Fitting a nanobody to a Magnetococcales protein domain

The surface this nanobody covers is made mostly of beta strands, with exposed backbone and a mix of nonpolar and charged side chains. It belongs to a gamma-butyrobetaine hydroxylase-like N-terminal domain-containing protein from Magnetococcales.

Target: MKLDQTRFGSAHLPTEIRQISAEKVLEITWENGLKSRYSMEALRVFCPCAECRGHTPDQKKLIDGKLDVTLKMIEPVGHYAVRLGFSDDHDSGIYDWEMLFDLDENMETYWKGYEAELQQAGKRRRPSVFAIKVV

Starting nanobody: QVQLVETGGGLVQPGGSLRLSCTASGFTIEDSFMNWVRQAPGKGLEWLSSIWDIGGLKLYADSVKGRFTISRDNAKNTLYLQMNSLQPDDTAVYFCAKGKVQIDKPTPSYWGQGTQVTVSS

Structure prediction before any mutation:
Amino acid sequence: MKLDQTRFGSAHLPTEIRQISAEKVLEITWENGLKSRYSMEALRVFCPCAECRGHTPDQKKLIDGKLDVTLKMIEPVGHYAVRLGFSDDHDSGIYDWEMLFDLDENMETYWKGYEAELQQAGKRRRPSVFAIKVV
Amino acid sequence: QVQLVETGGGLVQPGGSLRLSCTASGFTIEDSFMNWVRQAPGKGLEWLSSIWDIGGLKLYADSVKGRFTISRDNAKNTLYLQMNSLQPDDTAVYFCAKGKVQIDKPTPSYWGQGTQVTVSS
């Protein structure tokens, strides 16, 4: 019997995805019953697309100002990934299941690194705002 | 020709349950991305749940938080929505839809005529 063609090269497969709008969270239930929760901000700032990640490690972009971002789209890509579209109109990231599992498992480390990068660059999680005159 | 026919709507009291059915013809639901959306009176369309093609990954909106369950019977080419703990703000026309929909502003290309669900004491 051949190894698992339905797994599509993934050691971890989801059975359910839930959007939790009040918390700005995406929750994934895996086939082993474990649950992973991702802030929509984290998914946005760790987007794996070529624009965000670059073609080489030194081209990786520091994404800031995404504290309030929400999801507009969750679209399947084959059976191995999802494409996520965000309220800032960014929709080019394809998140495979192994990346999502790794992101959850190591989120504390990745997030601390991201916060340090923001501080060093003088950037913020909070988006820029305009002063609005009331007439 | 793609056809989707929703049934199972009706009047229920708050806290009640209904199961909606959507019978598909002209295509195989197992091979399709399938959805439930609803439209409450005076509101736009709201995405509720999806089930993917082969593999059956299920997606749910927060508004249905554990109360609704999407399922399918591939042998009957039928999609289901089990709705429990219904409340008055669940009153809407419920539609079955084929294909990808945007979760914040669903605009389905293939959908049925809908079935009315009314939750009132």

All structures and outcomes here are computed from predicted interfaces, not measured. Residues are numbered sequentially, not by an antibody scheme. Each mutant is compared with the reference, the best design so far.

What does changing the nanobody's Trp52 to Arg do? This CDR2 ring rests against the target's Glu75, Pro76, Val82 and Trp97. The mutant is less likely to bind, by the model. No reliable pose emerges, perhaps because a charge suits this largely nonpolar patch poorly.

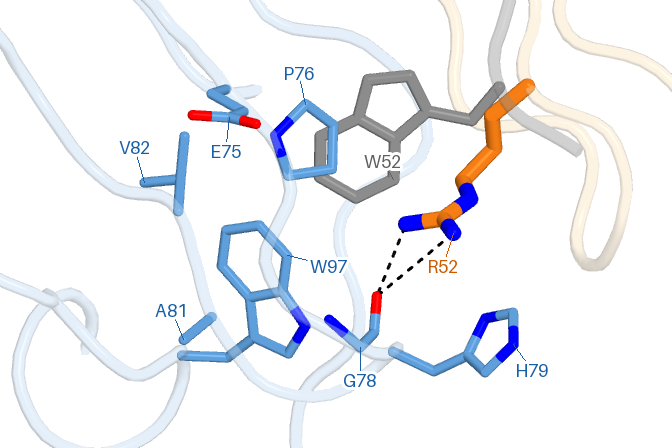
Trp52 to Arg near target Glu75, Pro76, Val82 and Trp97, with the old side chain gray, the new one orange and the target blue. Throughout, dashed lines are the polar contacts of just the one model drawn; the description keeps to bonds found in a majority of the models.

How about Trp52 to Leu with Phe33 to Val, a CDR1 residue touching target Pro76? The model rates binding as less likely and cannot place the nanobody with confidence. Losing both rings may leave Pro76 poorly covered.

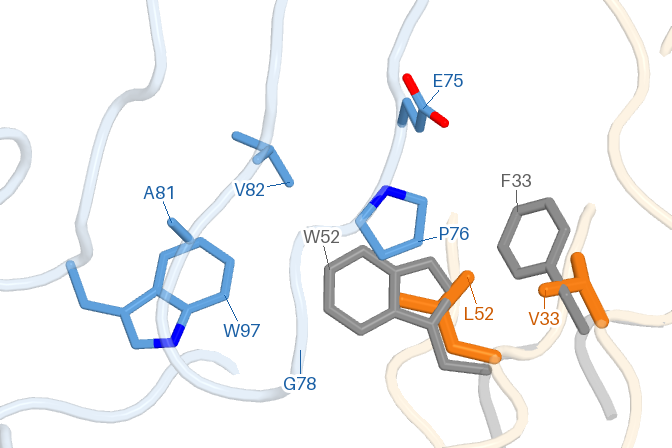
Trp52 to Leu and Phe33 to Val near target Pro76, Val82 and Trp97.

What follows from Gly55 to Thr, at a CDR2 position with no lasting target contact? Binding becomes more likely, by the model, and this mutant becomes the reference. Thr55 meets target His79, probably adding surface that glycine cannot offer.

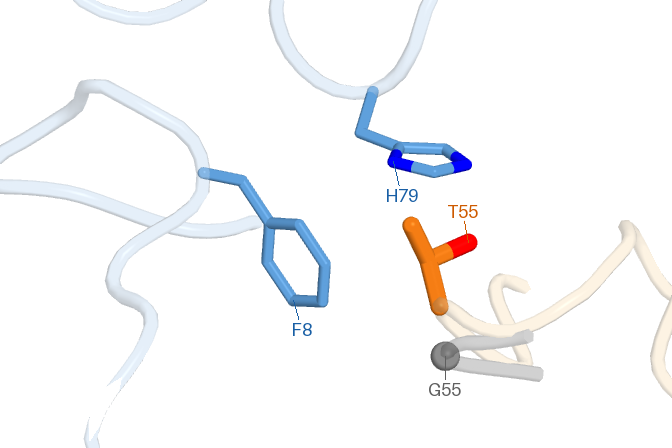
Gly55 to Thr beside target Phe8 and His79.

What if Trp52 to Val, Leu57 to Gln and Val101 to Phe come together? Trp52 covers the target's Pro76 patch, Leu57 in CDR2 lies across target Pro14 through Ile17 and Trp97, and Val101 in CDR3 grazes target Met73 and Ile74. The model finds this mutant far less likely to bind. Its pose is uncertain, and lost nonpolar packing is plausible, though no single mutation can be blamed.

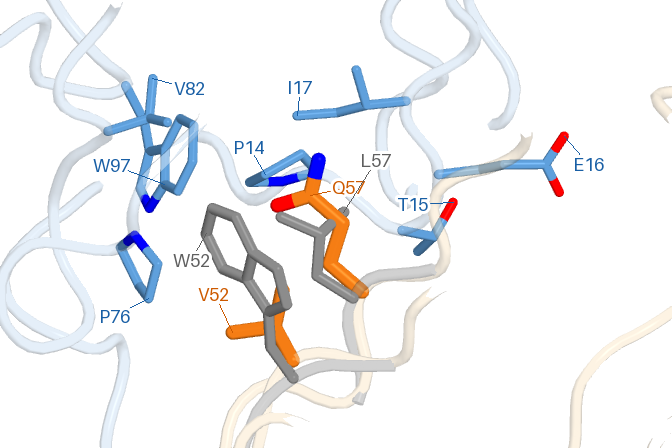
Leu57 to Gln and Trp52 to Val, overlaid on the reference pose, near target Ile17, Pro76 and Trp97.

How do Phe33 to Met, Thr55 to Val and Lys100 to Arg fare? The first two touch target Pro76 and His79 respectively, while Lys100 in CDR3 forms a salt bridge with target Glu75. Binding is predicted to be less likely. Those contacts all survive, and the nanobody's Ile103 also reaches target Met73, so the contacts do not explain the decline.

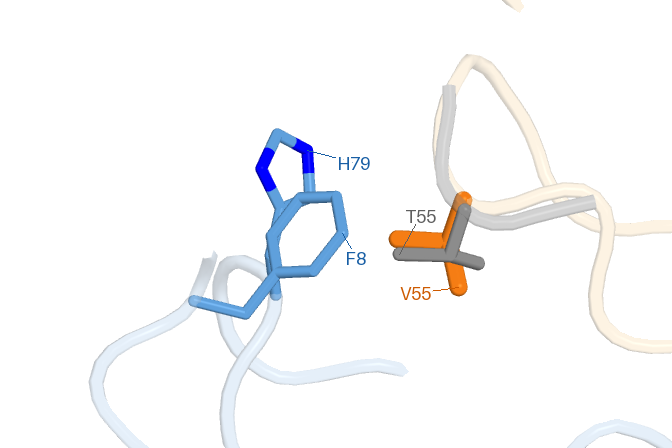
Thr55 to Val beside target Phe8 and His79.

Does Asp104 to Glu matter, where CDR3 leans on target Lys72? By the model, binding is about as likely as before. Glu104 keeps that contact and adds a backbone hydrogen bond to Lys72, and neighboring Ile103 reaches target Gln19, without evident benefit.

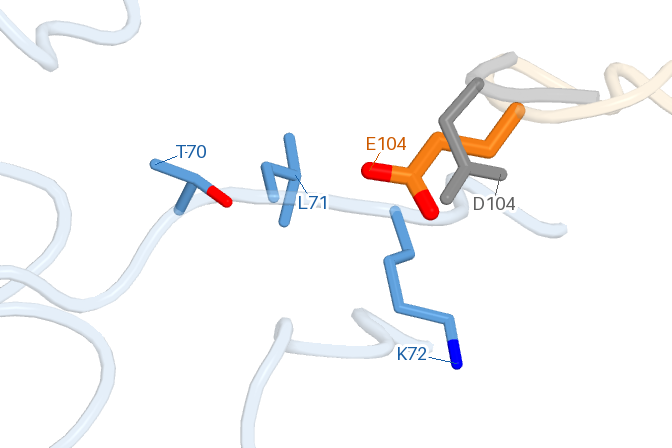
Asp104 to Glu near target Leu71 and Lys72.

What about Gly56 to Ala with Leu59 to Ile? In CDR2, Gly56 brushes target Thr15 and Leu59 sits against target Ile74. The predicted chance of binding hardly moves. Ala56 stays on the fringe, while Ile59 touches both Ile17 and Ile74 of the target.

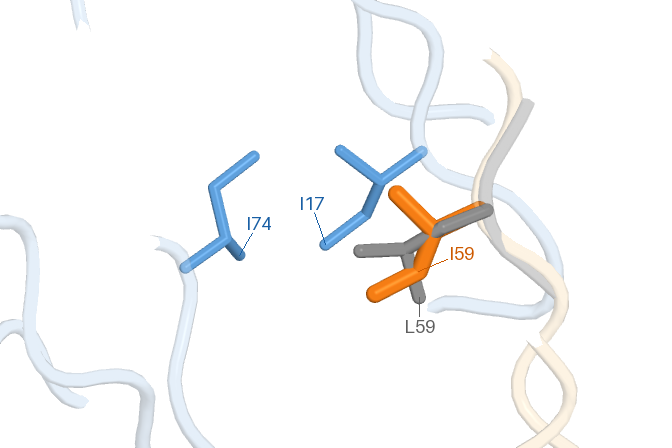
Leu59 to Ile beside target Ile17 and Ile74.

And Leu59 to Ile alone, at that same Ile74 contact? The model again sees little difference. Ile59 shifts to target Ile17 and Lys100 reaches target Pro76, but Ile103 loses its backbone bond to target Lys72. Either aliphatic shape seems acceptable, and the reference keeps leucine.

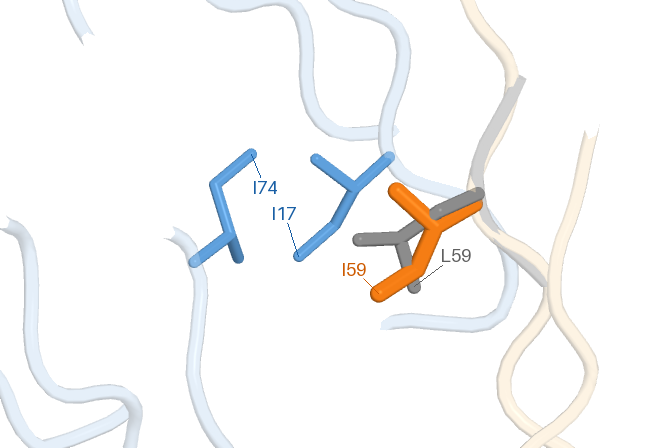
Leu59 to Ile alone, with target Ile17 and Ile74.

What comes of Asp53 to Thr with Ile103 to Arg? Asp53 in CDR2 hydrogen-bonds to target His79, and Ile103 in CDR3 nestles among target Leu71, Lys72 and Ile74. This mutant is less likely to bind, by the model. Thr53 loses touch with the target, and Arg103 trades the old contacts for target Met73 and a hydrogen bond to Gln19. The nanobody's framework residues Tyr60 and Asp62 lose their backbone bonds to Gln19, suggesting disturbed strand pairing.

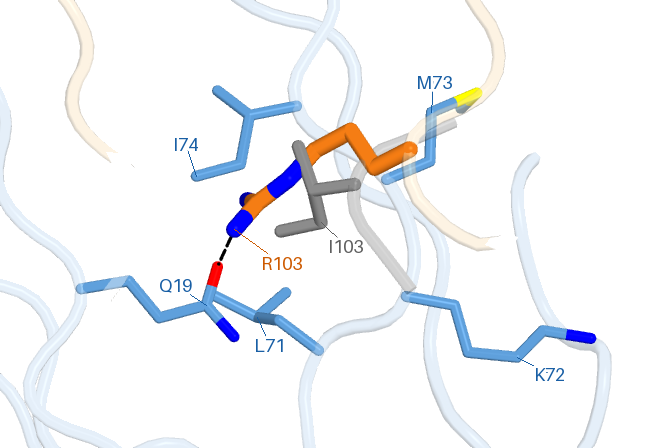
Ile103 to Arg among target Gln19 and Leu71 through Ile74.

How does Trp52 to Phe work with Leu57 to Ile? The old side chains cover the target's Pro76 patch and its Pro14 through Ile17 stretch. The model makes this mutant far more likely to bind, and it becomes the reference. Phe52 touches target Pro76, Val82 and Trp97, and Ile57 touches Pro14, Ile17 and Trp97. Phe33 also gains target Glu75, and Lys100 gains Met73. The pair may let the loops seat better while staying hydrophobic.

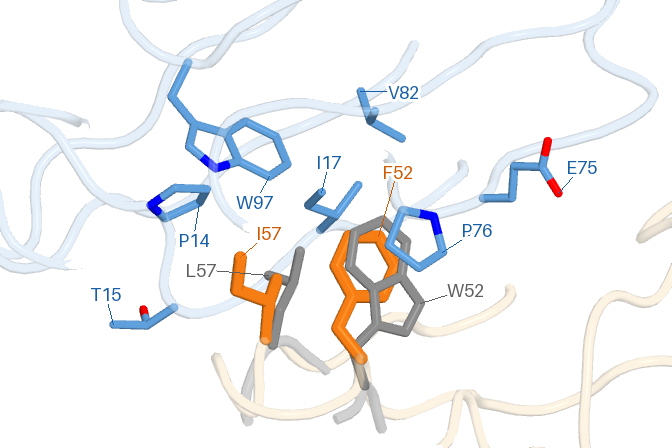
Trp52 to Phe and Leu57 to Ile near target Ile17, Pro76, Val82 and Trp97.

What happens with Asp53 to Pro, Val101 to Ala and Ile103 to Leu? Asp53 now only skims target Gly78 and His79, Val101 has no consistent partner, and Ile103 touches target Gln19, Leu71, Lys72 and Ile74. Binding is more likely, by the model, so all three enter the reference. Pro53 meets target Pro76, Ala101 touches Ile74 and bonds to its backbone, and Leu103 adds Met73. A closer approach to this strand may outweigh the contacts lost between Phe33 and target Glu75 and between Tyr60 and target Arg18.

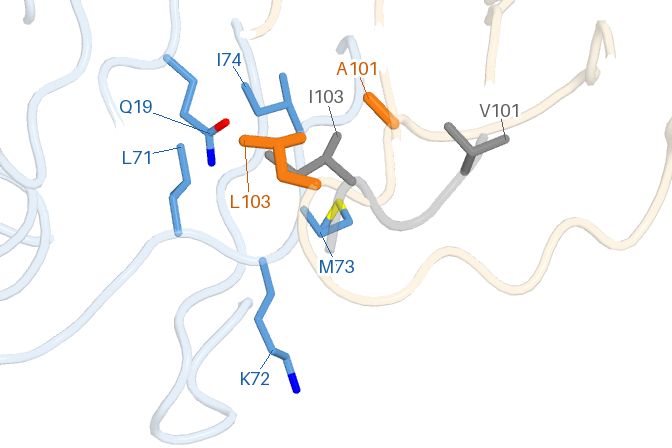
Val101 to Ala and Ile103 to Leu beside target Gln19 and Leu71 through Ile74.

What does Lys58 to Asn do, where the CDR2 backbone hydrogen-bonds to target Thr15 and Ile17? Modelled binding is about equally likely. The bonds persist, presumably because they do not involve the side chain.

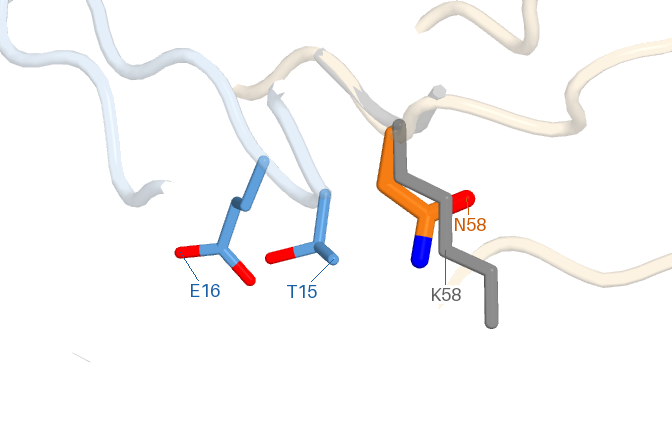
Lys58 to Asn near target Thr15 and Glu16.

How about Phe52 to Val with Ile57 to Trp, two residues that share target Trp97? By the model, binding is far less likely. Trp57 spreads as far as target Val82, but Val52 only grazes Pro76, and Asp62 loses a salt bridge to target Arg18. Bulk at 57 apparently cannot replace a ring at 52.

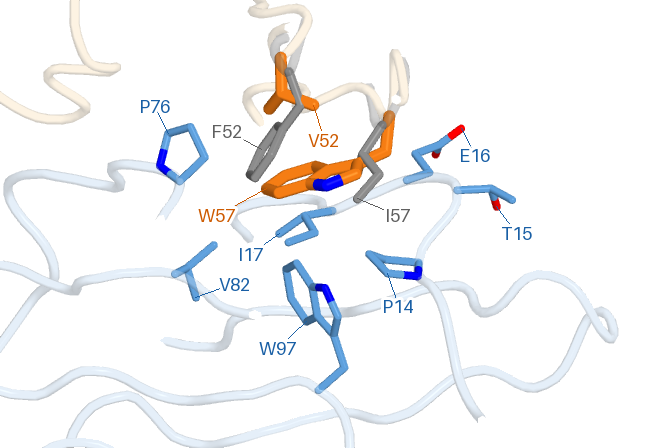
Phe52 to Val and Ile57 to Trp near target Ile17, Pro76, Val82 and Trp97.

What is the effect of Thr55 to Trp, at a position now touching target Phe8 and His79? The mutant is predicted to be less likely to bind. Trp55 keeps Phe8 but loses His79, suggesting that the ring is too large to fit against both.

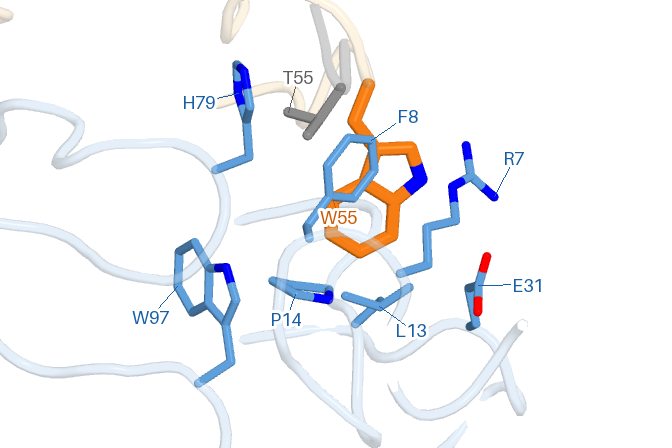
Thr55 to Trp near target Phe8, Pro14 and His79.

Where does Leu103 to Tyr lead? Leucine contacts target Gln19 and Leu71 through Ile74, with a backbone bond to Lys72. The model judges binding far less likely. Tyr103 loses that bond along with Leu71 and Ile74, probably because its long, rigid ring cannot settle where leucine does.

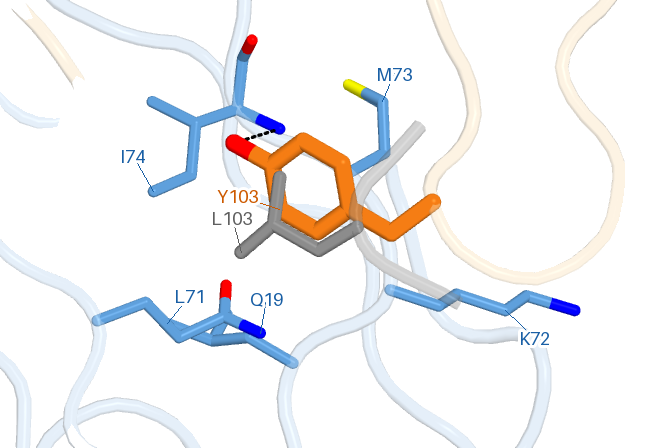
Leu103 to Tyr among target Gln19 and Leu71 through Ile74.

What about Ile54 to Val with Ala101 to Ile? Ile54 in CDR2 touches target His79, and Ala101 bonds to the backbone of target Ile74. Binding stays about as likely, by the model. Val54 adds target Phe8, while Ile101 gives up Ile74 and merely brushes Met73, so gain and loss may cancel.

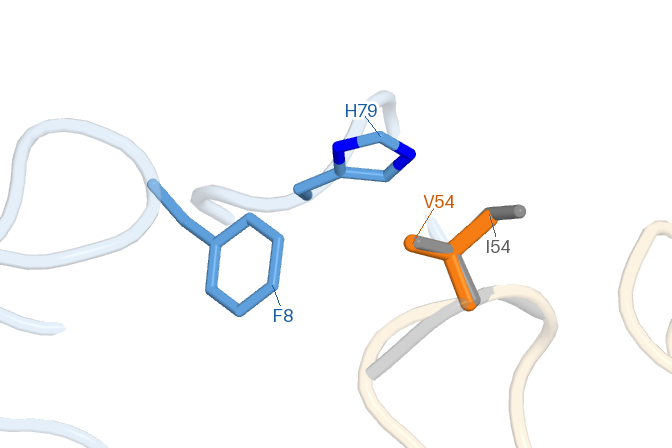
Ile54 to Val beside target Phe8 and His79.

The best design carries Trp52 to Phe, Asp53 to Pro, Gly55 to Thr, Leu57 to Ile, Val101 to Ala and Ile103 to Leu. By the model, it is far more likely to bind than the start, and its interface is confidently predicted.

Final nanobody: QVQLVETGGGLVQPGGSLRLSCTASGFTIEDSFMNWVRQAPGKGLEWLSSIFPITGIKLYADSVKGRFTISRDNAKNTLYLQMNSLQPDDTAVYFCAKGKAQLDKPTPSYWGQGTQVTVSS

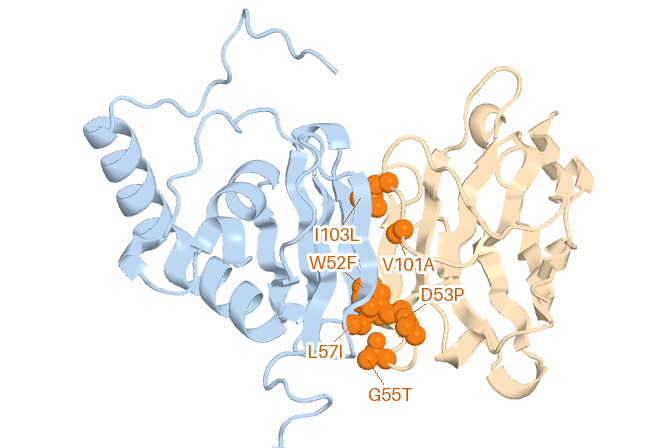
The final complex, with the target pale blue, the nanobody pale orange and the changed side chains as orange spheres.

The predictions favor a binder with an aromatic ring at 52 over target Pro76, Val82 and Trp97, and a branched hydrophobic residue at 57, best as the Phe52 and Ile57 pair. They favor Thr55 against target Phe8 and His79, and Pro53, Ala101 and Leu103 as a set along target Leu71 through Pro76. Backbone bonds from binder positions 58, 60 and 62 hold the strand from Thr15 to Gln19, while the swaps tried at 58, 59 and 104 matter little. The changes to avoid are arginine at 52, large rings at 55 or 103 and, judging only from combined mutations, aliphatic residues at 52 and arginine at 103.